Client: What are the two sequences?

Consultant: The target is an FAD/NAD(P)-binding domain-containing protein from Enterococcus, or possibly one domain of it: MLLTRCKNYHLYQLSQTEQEIQKAKTREFGDRILVMGSCFLDCQVAVELAEQGKEVIIIERLDELLHDCLHSPMRAELMKRLEALVVLFYLETIIIKVEKDQVYLMNQENIKTSLTVDTIIVPKNYEFC

The starting binder is a nanobody, numbered sequentially along its chain: QVQLQESGGGLVQAGGSLRLSCAASGSPVGDNAMGWYRQAPGKEREFVAGINSGGNTVYADSVKGRFTISRDNAKNTVYLQMNSLKPEDTAVYYCAVSLEYRRSYFNFRRKDFAYWGQGTQVTVSS

This is the structural model for those sequences.
């Protein structure tokens, strides 16, 4: 399922130990996944990961989710699914630094925080900040 | 309409602890996202900690590991446990609550908060 979508994404696994490096060889996403972007496909990937029991966080640099389908009836259905799965999102937020398994975020108001993340998923057409 | 009342501030020695409380009244706010901000003299108000409707928390890097936000929905109250206090933590601390929330929404921008408390002074002496 996600393997067929991998051609559209770069996967950055954030290993901390020799054991975690060994696991990364198997394309395991780990338990905590950060998805960069919230277009329709990105949110579908988030749903699929969350359905597998992963803790999924979406970062969106714009102030709106699913901006590529604002007027689609499918948007409402996908939003309900994301909510039911407790997929978290941060709007107007970018990654400013990655150190080992720590991802540092900053929003438009310069509020900074950090998250422990096992894997970052980035669309190939996404401009990494 | 929501009214927020902070309490628990005061003077404390560096290394000490304080627990701030923020009681909400006027309407139920049990599931709304809530946060703490602070403002030191001559500085902009800055984010400290937030808790969303799902109970997930976020902290500013400067307080992570020392401060803990929690909530008691039965009392419509949010707390900020502040440990290992430093003189740099000296500020007026403000409680805030969002009108717009979702359990999946985890963004604590100032514009996401519609109601603000009056503030409580925390002073940390060296």
């Amino acid at each position: 399922m996600l393997l067929t979508r991998c051609k559209n994404y770069h996967l950055y696994q954030l290993s901390q130990t020799e054991q975690e490096i060994q696991k990364a060889k198997t394309r395991e996403f780990g338990d905590r996944i950060l998805v960069m972007g919230s277009c329709f496909l990105d949110c579908q990937v988030a749903v699929e990961l969350a359905e597998q029991g992963k803790e999924v966080i979406i970062i969106e640099r714009l102030d709106e989710l699913l901006h590529d389908c604002l007027h689609s009836p499918m948007r409402a259905e996908l939003m309900k699914r994301l909510e039911a799965l407790v997929v978290l999102f941060y709007l107007e937020t970018i990654i400013i630094k990655v150190e080992k398994d720590q991802v540092y975020l900053m929003n438009q108001e310069n509020i900074k925080t950090s998250l422990t993340v096992d894997t970052i998923i980035v669309p190939k057409n996404y401009e990494f900040c | 309409q929501v009214q927020l009342q902070e309490s628990g501030g005061g003077l404390v020695q560096a290394g000490g602890s304080l627990r701030l409380s923020c009681a909400a009244s006027g309407s139920p706010v049990g599931d709304n996202a809530m946060g703490w901000y602070r403002q030191a003299p001559g500085k902009e108000r800055e984010f400290v900690a937030g808790i969303n409707s799902g109970g997930n928390t976020v902290y500013a890097d400067s307080v992570k590991g020392r401060f803990t936000i929690s909530r008691d929905n039965a009392k419509n109250t949010v707390y900020l446990q502040m440990n290992s206090l430093k003189p740099e933590d000296t500020a007026v601390y403000y409680c805030a609550v969002s009108l717009e929330y979702r359990r999946s929404y985890f963004n604590f921008r100032r514009k996401d908060f519609a109601y603000w408390g009056q503030g409580t002074q925390v002073t940390v002496s060296s």

Client: Where does it sit?

Consultant: Its CDR3 loop pairs with the target strand spanning Leu88 to Leu91, near the target's Glu83, Glu92 and Glu109. CDR2 and framework residues meet the target's Ile111 to Ser114. Every structure and every change in binding here is a prediction, and none is a measurement.

Client: What does K111V do? That CDR3 lysine forms a salt bridge with target Glu92.

Consultant: The variant is predicted to bind far worse, with no reliable placement on the target. Valine cannot pair with a carboxylate, which probably explains the loss.

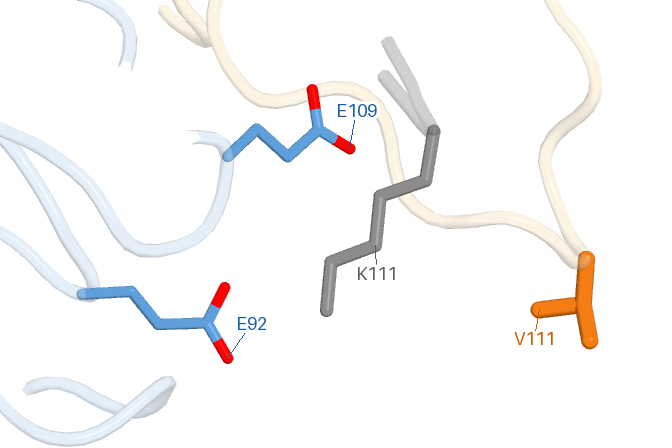
K111V overlaid on the starting pose near target Glu92 and Glu109, with the old side chain gray, the new one orange and target residues blue. Throughout, dashed lines are the polar contacts of just the one model drawn; some don't hold up in repeat predictions, and the text doesn't count them.

Client: What about Y105A with N107K? In CDR3, Tyr105 rests against target Phe89, and Asn107 hydrogen-bonds to the backbone of target Leu91.

Consultant: This pair is predicted to bind worse, and its position is uncertain. Lost packing or a lost hydrogen bond could be responsible.

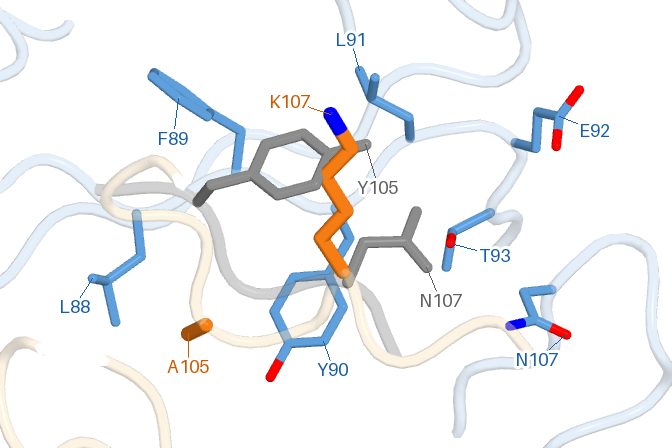
Y105A and N107K overlaid on the starting pose beside target Leu88 to Thr93.

Client: And K111H, at the salt bridge to target Glu92?

Consultant: It is predicted to bind worse, without a dependable model of the complex. Histidine is shorter and mostly uncharged, so it is probably a poor stand-in.

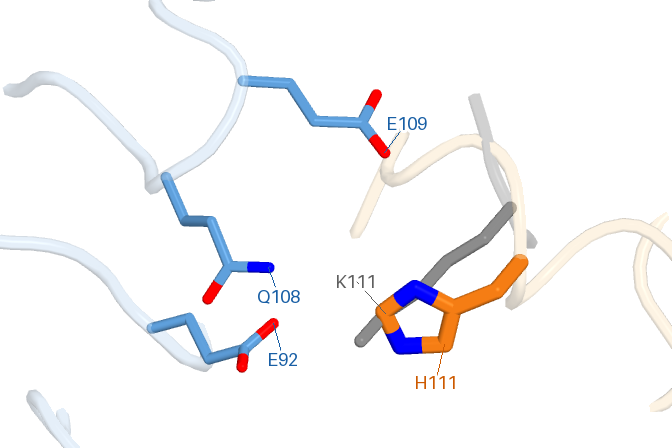
K111H near target Glu92, Gln108 and Glu109.

Client: CDR3's Arg110 hydrogen-bonds through its backbone to target Glu109. How does R110I fare?

Consultant: The variant is predicted to bind worse, and no clear arrangement emerges. Isoleucine has the same backbone groups, so that bond alone doesn't explain it. Positive charge may help near the glutamate.

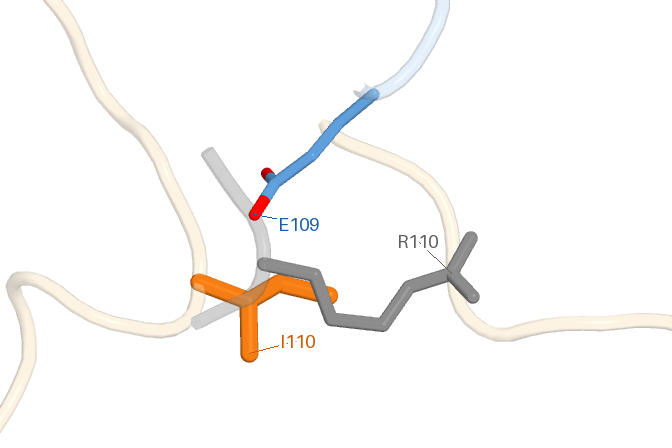
R110I beside target Glu109.

Client: Does K111N, a polar replacement for the lysine facing target Glu92, change things?

Consultant: Again the nanobody is predicted to bind worse and cannot be placed reliably. Polarity without lysine's charge and reach seems insufficient.

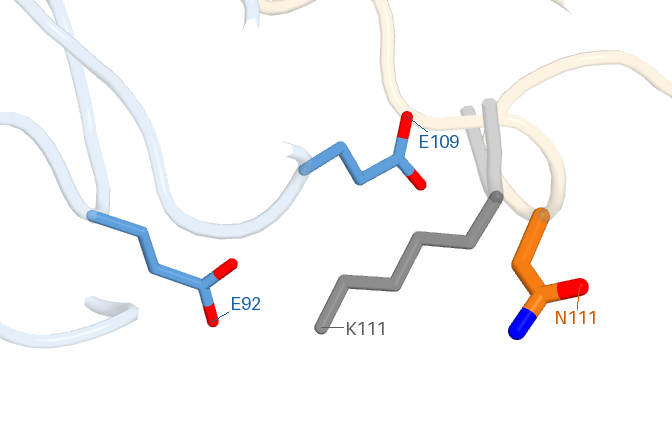
K111N near target Glu92 and Glu109.

Client: Take S104R with K111D. CDR3's Ser104 hydrogen-bonds to target Glu83 and pairs backbones with target Phe89, while Lys111 bridges to target Glu92.

Consultant: Together they are predicted to bind worse, leaving the geometry unresolved. Aspartate could repel Glu92 and arginine could crowd the strand, but their effects cannot be separated.

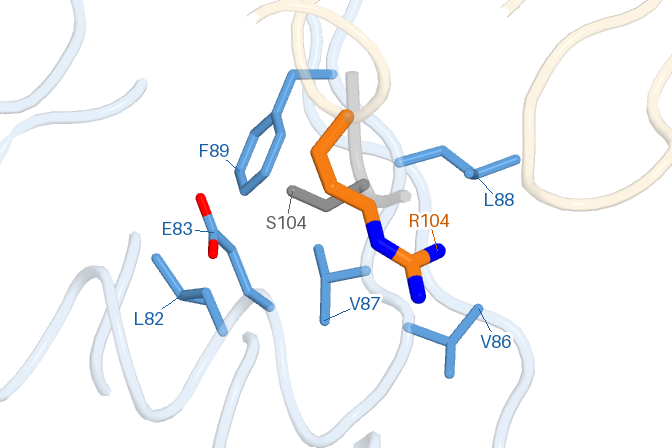
S104R beside target Glu83 and Val86 to Phe89.

Client: What of R102G with R109I, both in CDR3? Arg102 only grazes target Met79 and Glu83. Arg109 lies against target Leu91 and forms a salt bridge with target Glu92.

Consultant: This variant is predicted to bind worse, with no trustworthy pose. Losing the bridge is plausible as a cause, though glycine may also loosen the loop.

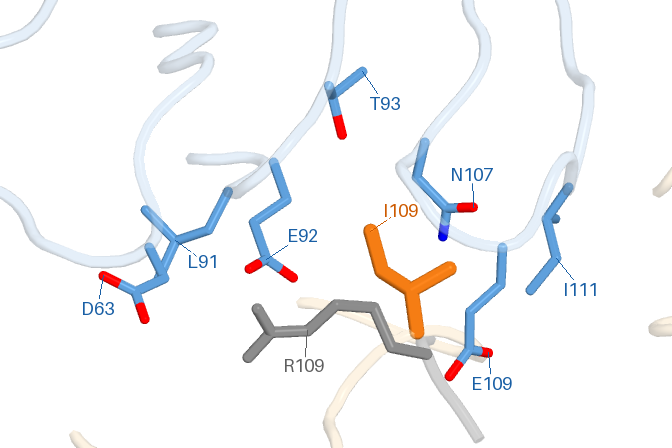
R109I overlaid on the starting pose near target Leu91, Glu92 and Glu109.

Client: And F106M? CDR3's Phe106 pairs backbones with target Phe89 and leans on target Tyr90.

Consultant: It is predicted to bind better and becomes the current lead. Methionine keeps the pairing and touches target Leu88, Phe89 and Tyr90, so a flexible hydrophobic chain may fit this surface better than a rigid ring. Binder Arg109 also gains contact with target Glu109, while Ser104 loses a hydrogen bond to target Glu83.

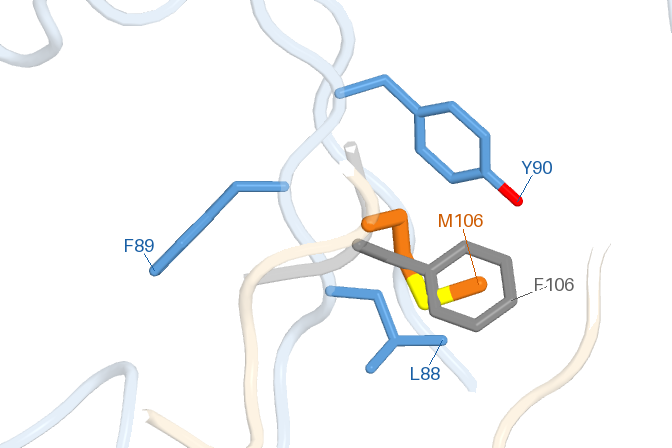
F106M against target Leu88, Phe89 and Tyr90.

Client: What happens with M106E and R109K? Met106 covers target Leu88 to Tyr90, and Arg109 bridges to target Glu92.

Consultant: The combination is predicted to bind far worse than the current lead, and its placement is unclear. A charge on that hydrophobic patch is probably costly, although lysine's shorter reach may contribute.

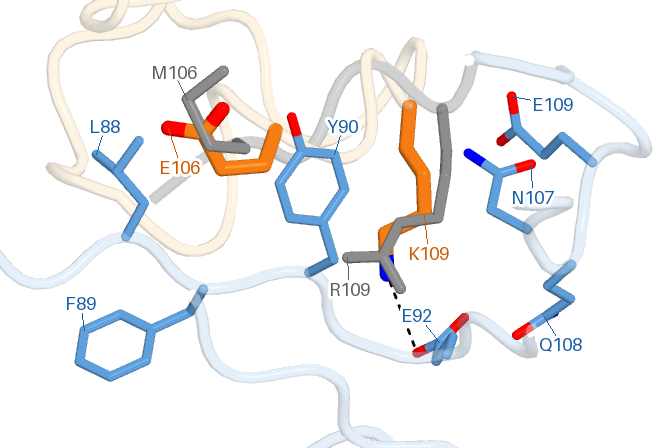
M106E and R109K near target Leu88 to Tyr90, Glu92 and Glu109.

Client: How about S104F? In the current lead, Ser104 touches target Phe89 and hydrogen-bonds to the backbones of target Val87 and Phe89.

Consultant: It is predicted to bind worse. Phenylalanine keeps the Phe89 pairing and meets target Glu83, Val86 and Leu88, but loses the Val87 bond. The added contacts apparently don't compensate for bulk in a tight spot.

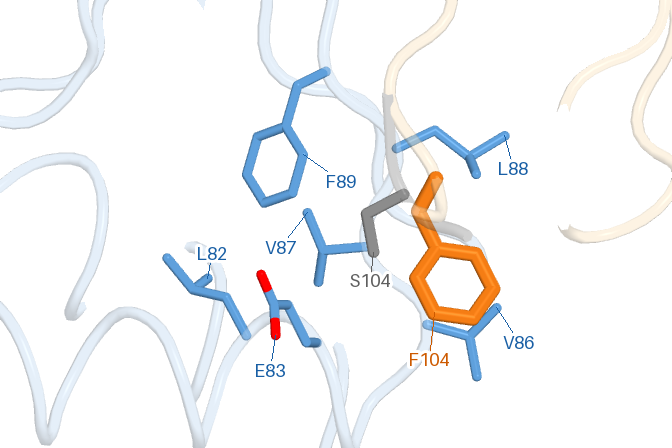
S104F beside target Glu83 and Val86 to Phe89.

Client: And V58F with S104L? CDR2's Val58 sits against target Thr113, and Ser104 has those bonds to target Val87 and Phe89.

Consultant: The pair is predicted to bind worse, without a convincing pose. Crowding at 104 would fit the phenylalanine result, but the ring at 58 could also interfere.

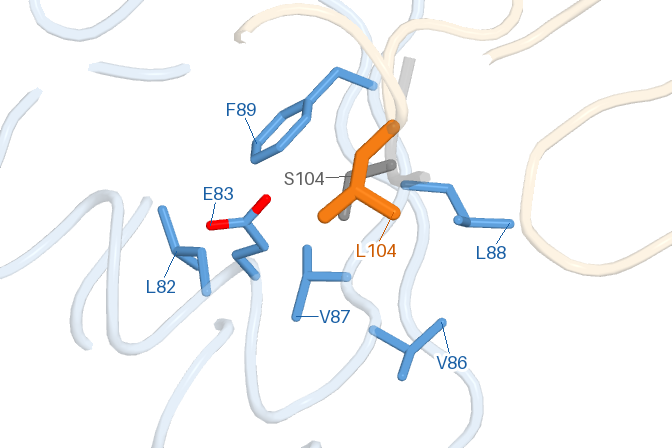
S104L beside target Glu83 and Val86 to Phe89.

Client: What does M106L do where methionine covers target Leu88 to Tyr90?

Consultant: The variant is predicted to bind about as well, and the current lead stays. Leucine keeps those contacts and the backbone pairing, and reaches target Ile57, while Ser104 loses its bond to target Val87. Either aliphatic side chain seems to suit the patch.

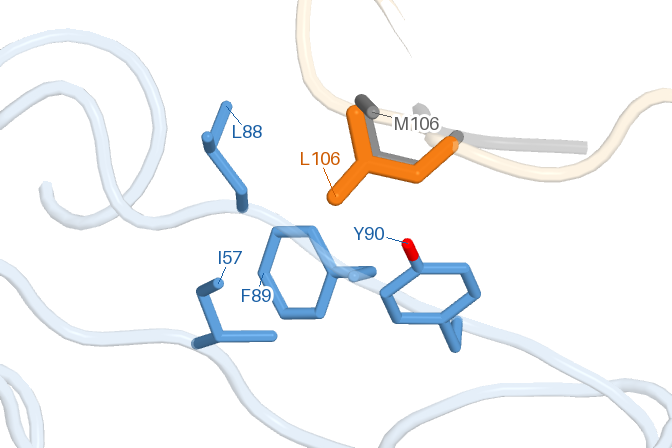
M106L against target Ile57 and Leu88 to Tyr90.

Client: What about K111V in the current lead, where the lysine still bridges to target Glu92?

Consultant: Here too it is predicted to bind far worse, with no reliable placement. Met106 apparently cannot make up for the missing charge pair.

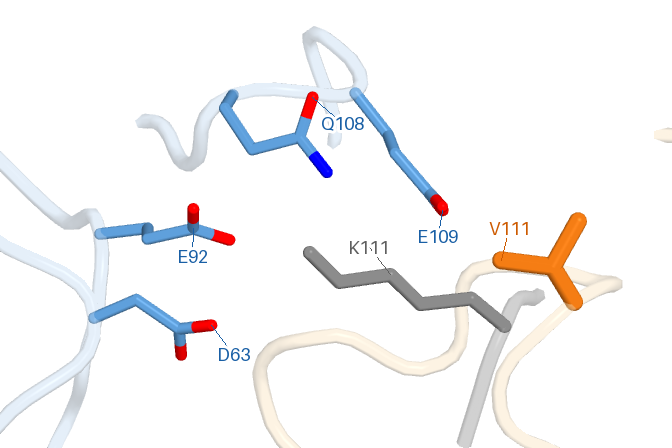
K111V overlaid on the current lead's pose near target Glu92 and Glu109.

Client: And S104G, at the serine bonded to the backbones of target Val87 and Phe89?

Consultant: This variant is predicted to bind far better and becomes the current lead. Glycine gives up the Val87 bond but keeps the Phe89 pairing. Binder Arg102 now touches target Phe89, and Arg103 gains a salt bridge and a backbone hydrogen bond with target Glu83. A few contacts go, including binder Asn56 with target Leu88. Removing the side chain probably lets the loop settle toward the helix carrying Glu83.

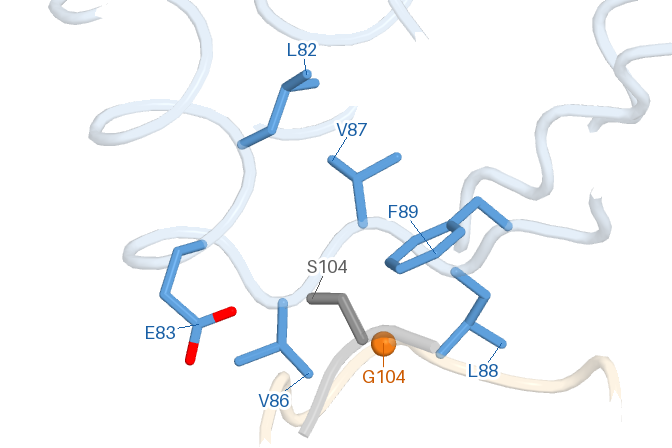
S104G beside target Glu83 and Val86 to Phe89.

Client: What does N107V do? Binder Asn107 touches target Tyr90 and Leu91 and hydrogen-bonds to Leu91's backbone.

Consultant: It is predicted to bind far worse. Valine still touches Leu91, but its side chain cannot hydrogen-bond, and binder Arg103 loses its salt bridge to target Glu83. The asparagine amide may hold the wider loop in position.

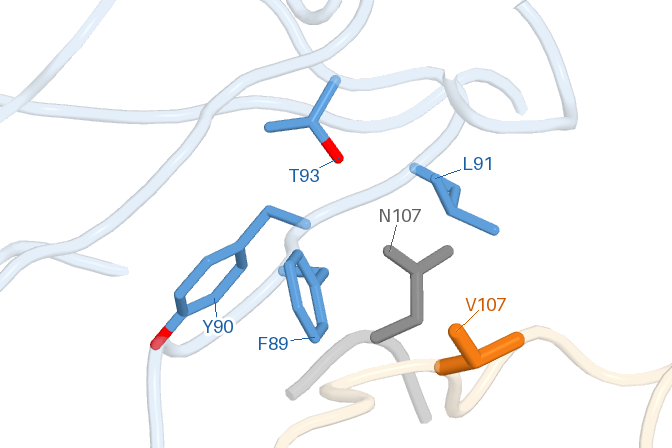
N107V beside target Phe89, Tyr90, Leu91 and Thr93.

Client: And G104E, where glycine only pairs backbones with target Phe89?

Consultant: The variant is predicted to bind far worse. The pairing survives, but glutamate presses against target Val87 to Phe89 and sits close to the like charge of target Glu83. Binder Arg103 loses hydrogen bonds to Glu83. Repulsion and crowding probably both count.

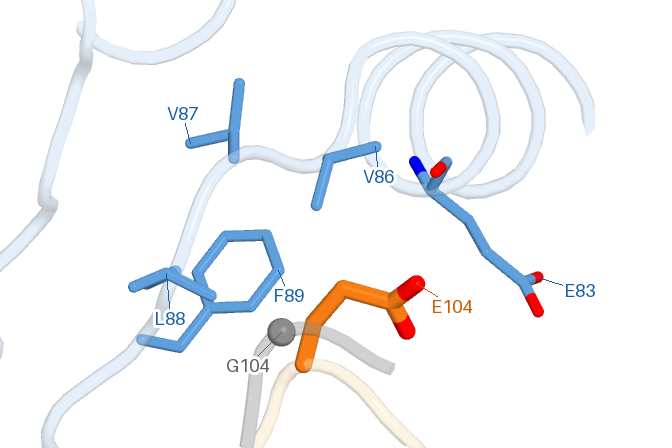
G104E near target Glu83 and Val86 to Phe89.

Client: How about Y105N with R110K? Tyr105 rests on target Phe89, and Arg110's backbone bonds to target Glu109.

Consultant: The pair is predicted to bind better and becomes the current lead. Asparagine still touches Phe89, while lysine keeps the backbone bond and the charge and also lies against Glu109. That closer fit may help, but neither substitution appears alone, so neither can take the credit.

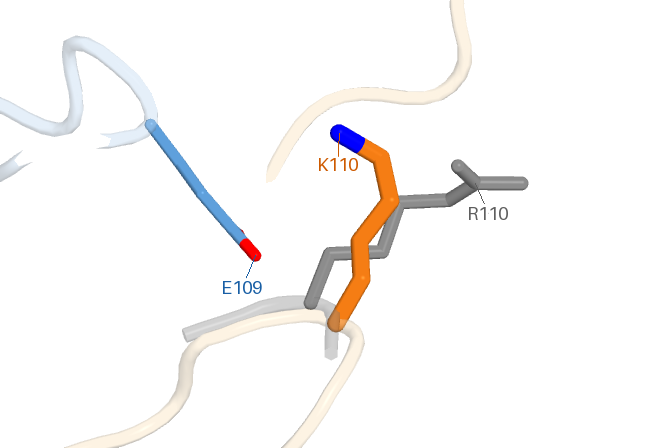
R110K beside target Glu109.

Client: Which design is best overall?

Consultant: The one carrying S104G, Y105N, F106M and R110K. It is predicted to bind far better than the start, with a confidently modelled interface: QVQLQESGGGLVQAGGSLRLSCAASGSPVGDNAMGWYRQAPGKEREFVAGINSGGNTVYADSVKGRFTISRDNAKNTVYLQMNSLKPEDTAVYYCAVSLEYRRGNMNFRKKDFAYWGQGTQVTVSS

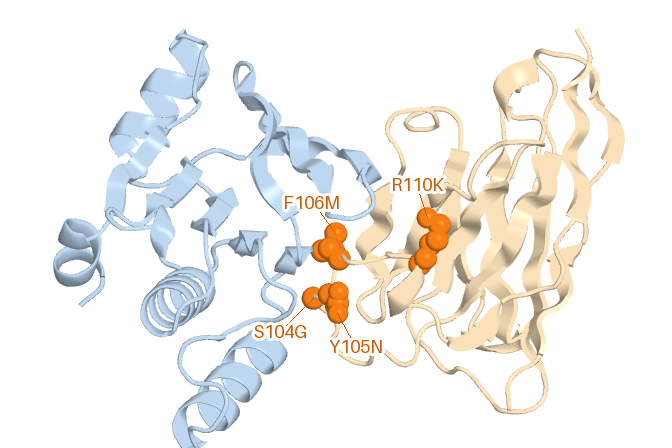
The whole final complex, with the target pale blue, the binder pale orange and side chains that differ from the start as orange spheres.

Client: So what does this target want from a binder?

Consultant: The predictions favor a CDR3 that pairs with the backbone of target Phe89 through binder positions 104 and 106. They prefer glycine at 104, methionine or leucine at 106, and asparagine at 107 to reach the backbone of target Leu91. Position 105 need not be aromatic.

Around that strand, they favor positive side chains facing the target's glutamates: Arg102 at Glu64, Arg103 at Glu83, Arg109 and Lys111 at Glu92, and Lys110 at Glu109. Lys111 has the clearest support, while the arginines are never varied singly. CDR2 and framework contacts with target Ile111 to Ser114 persist but are little explored.

They disfavor bulk or negative charge at binder position 104, valine at 107, loss of the positive charge at 110 or 111, and probably an acidic side chain at 106.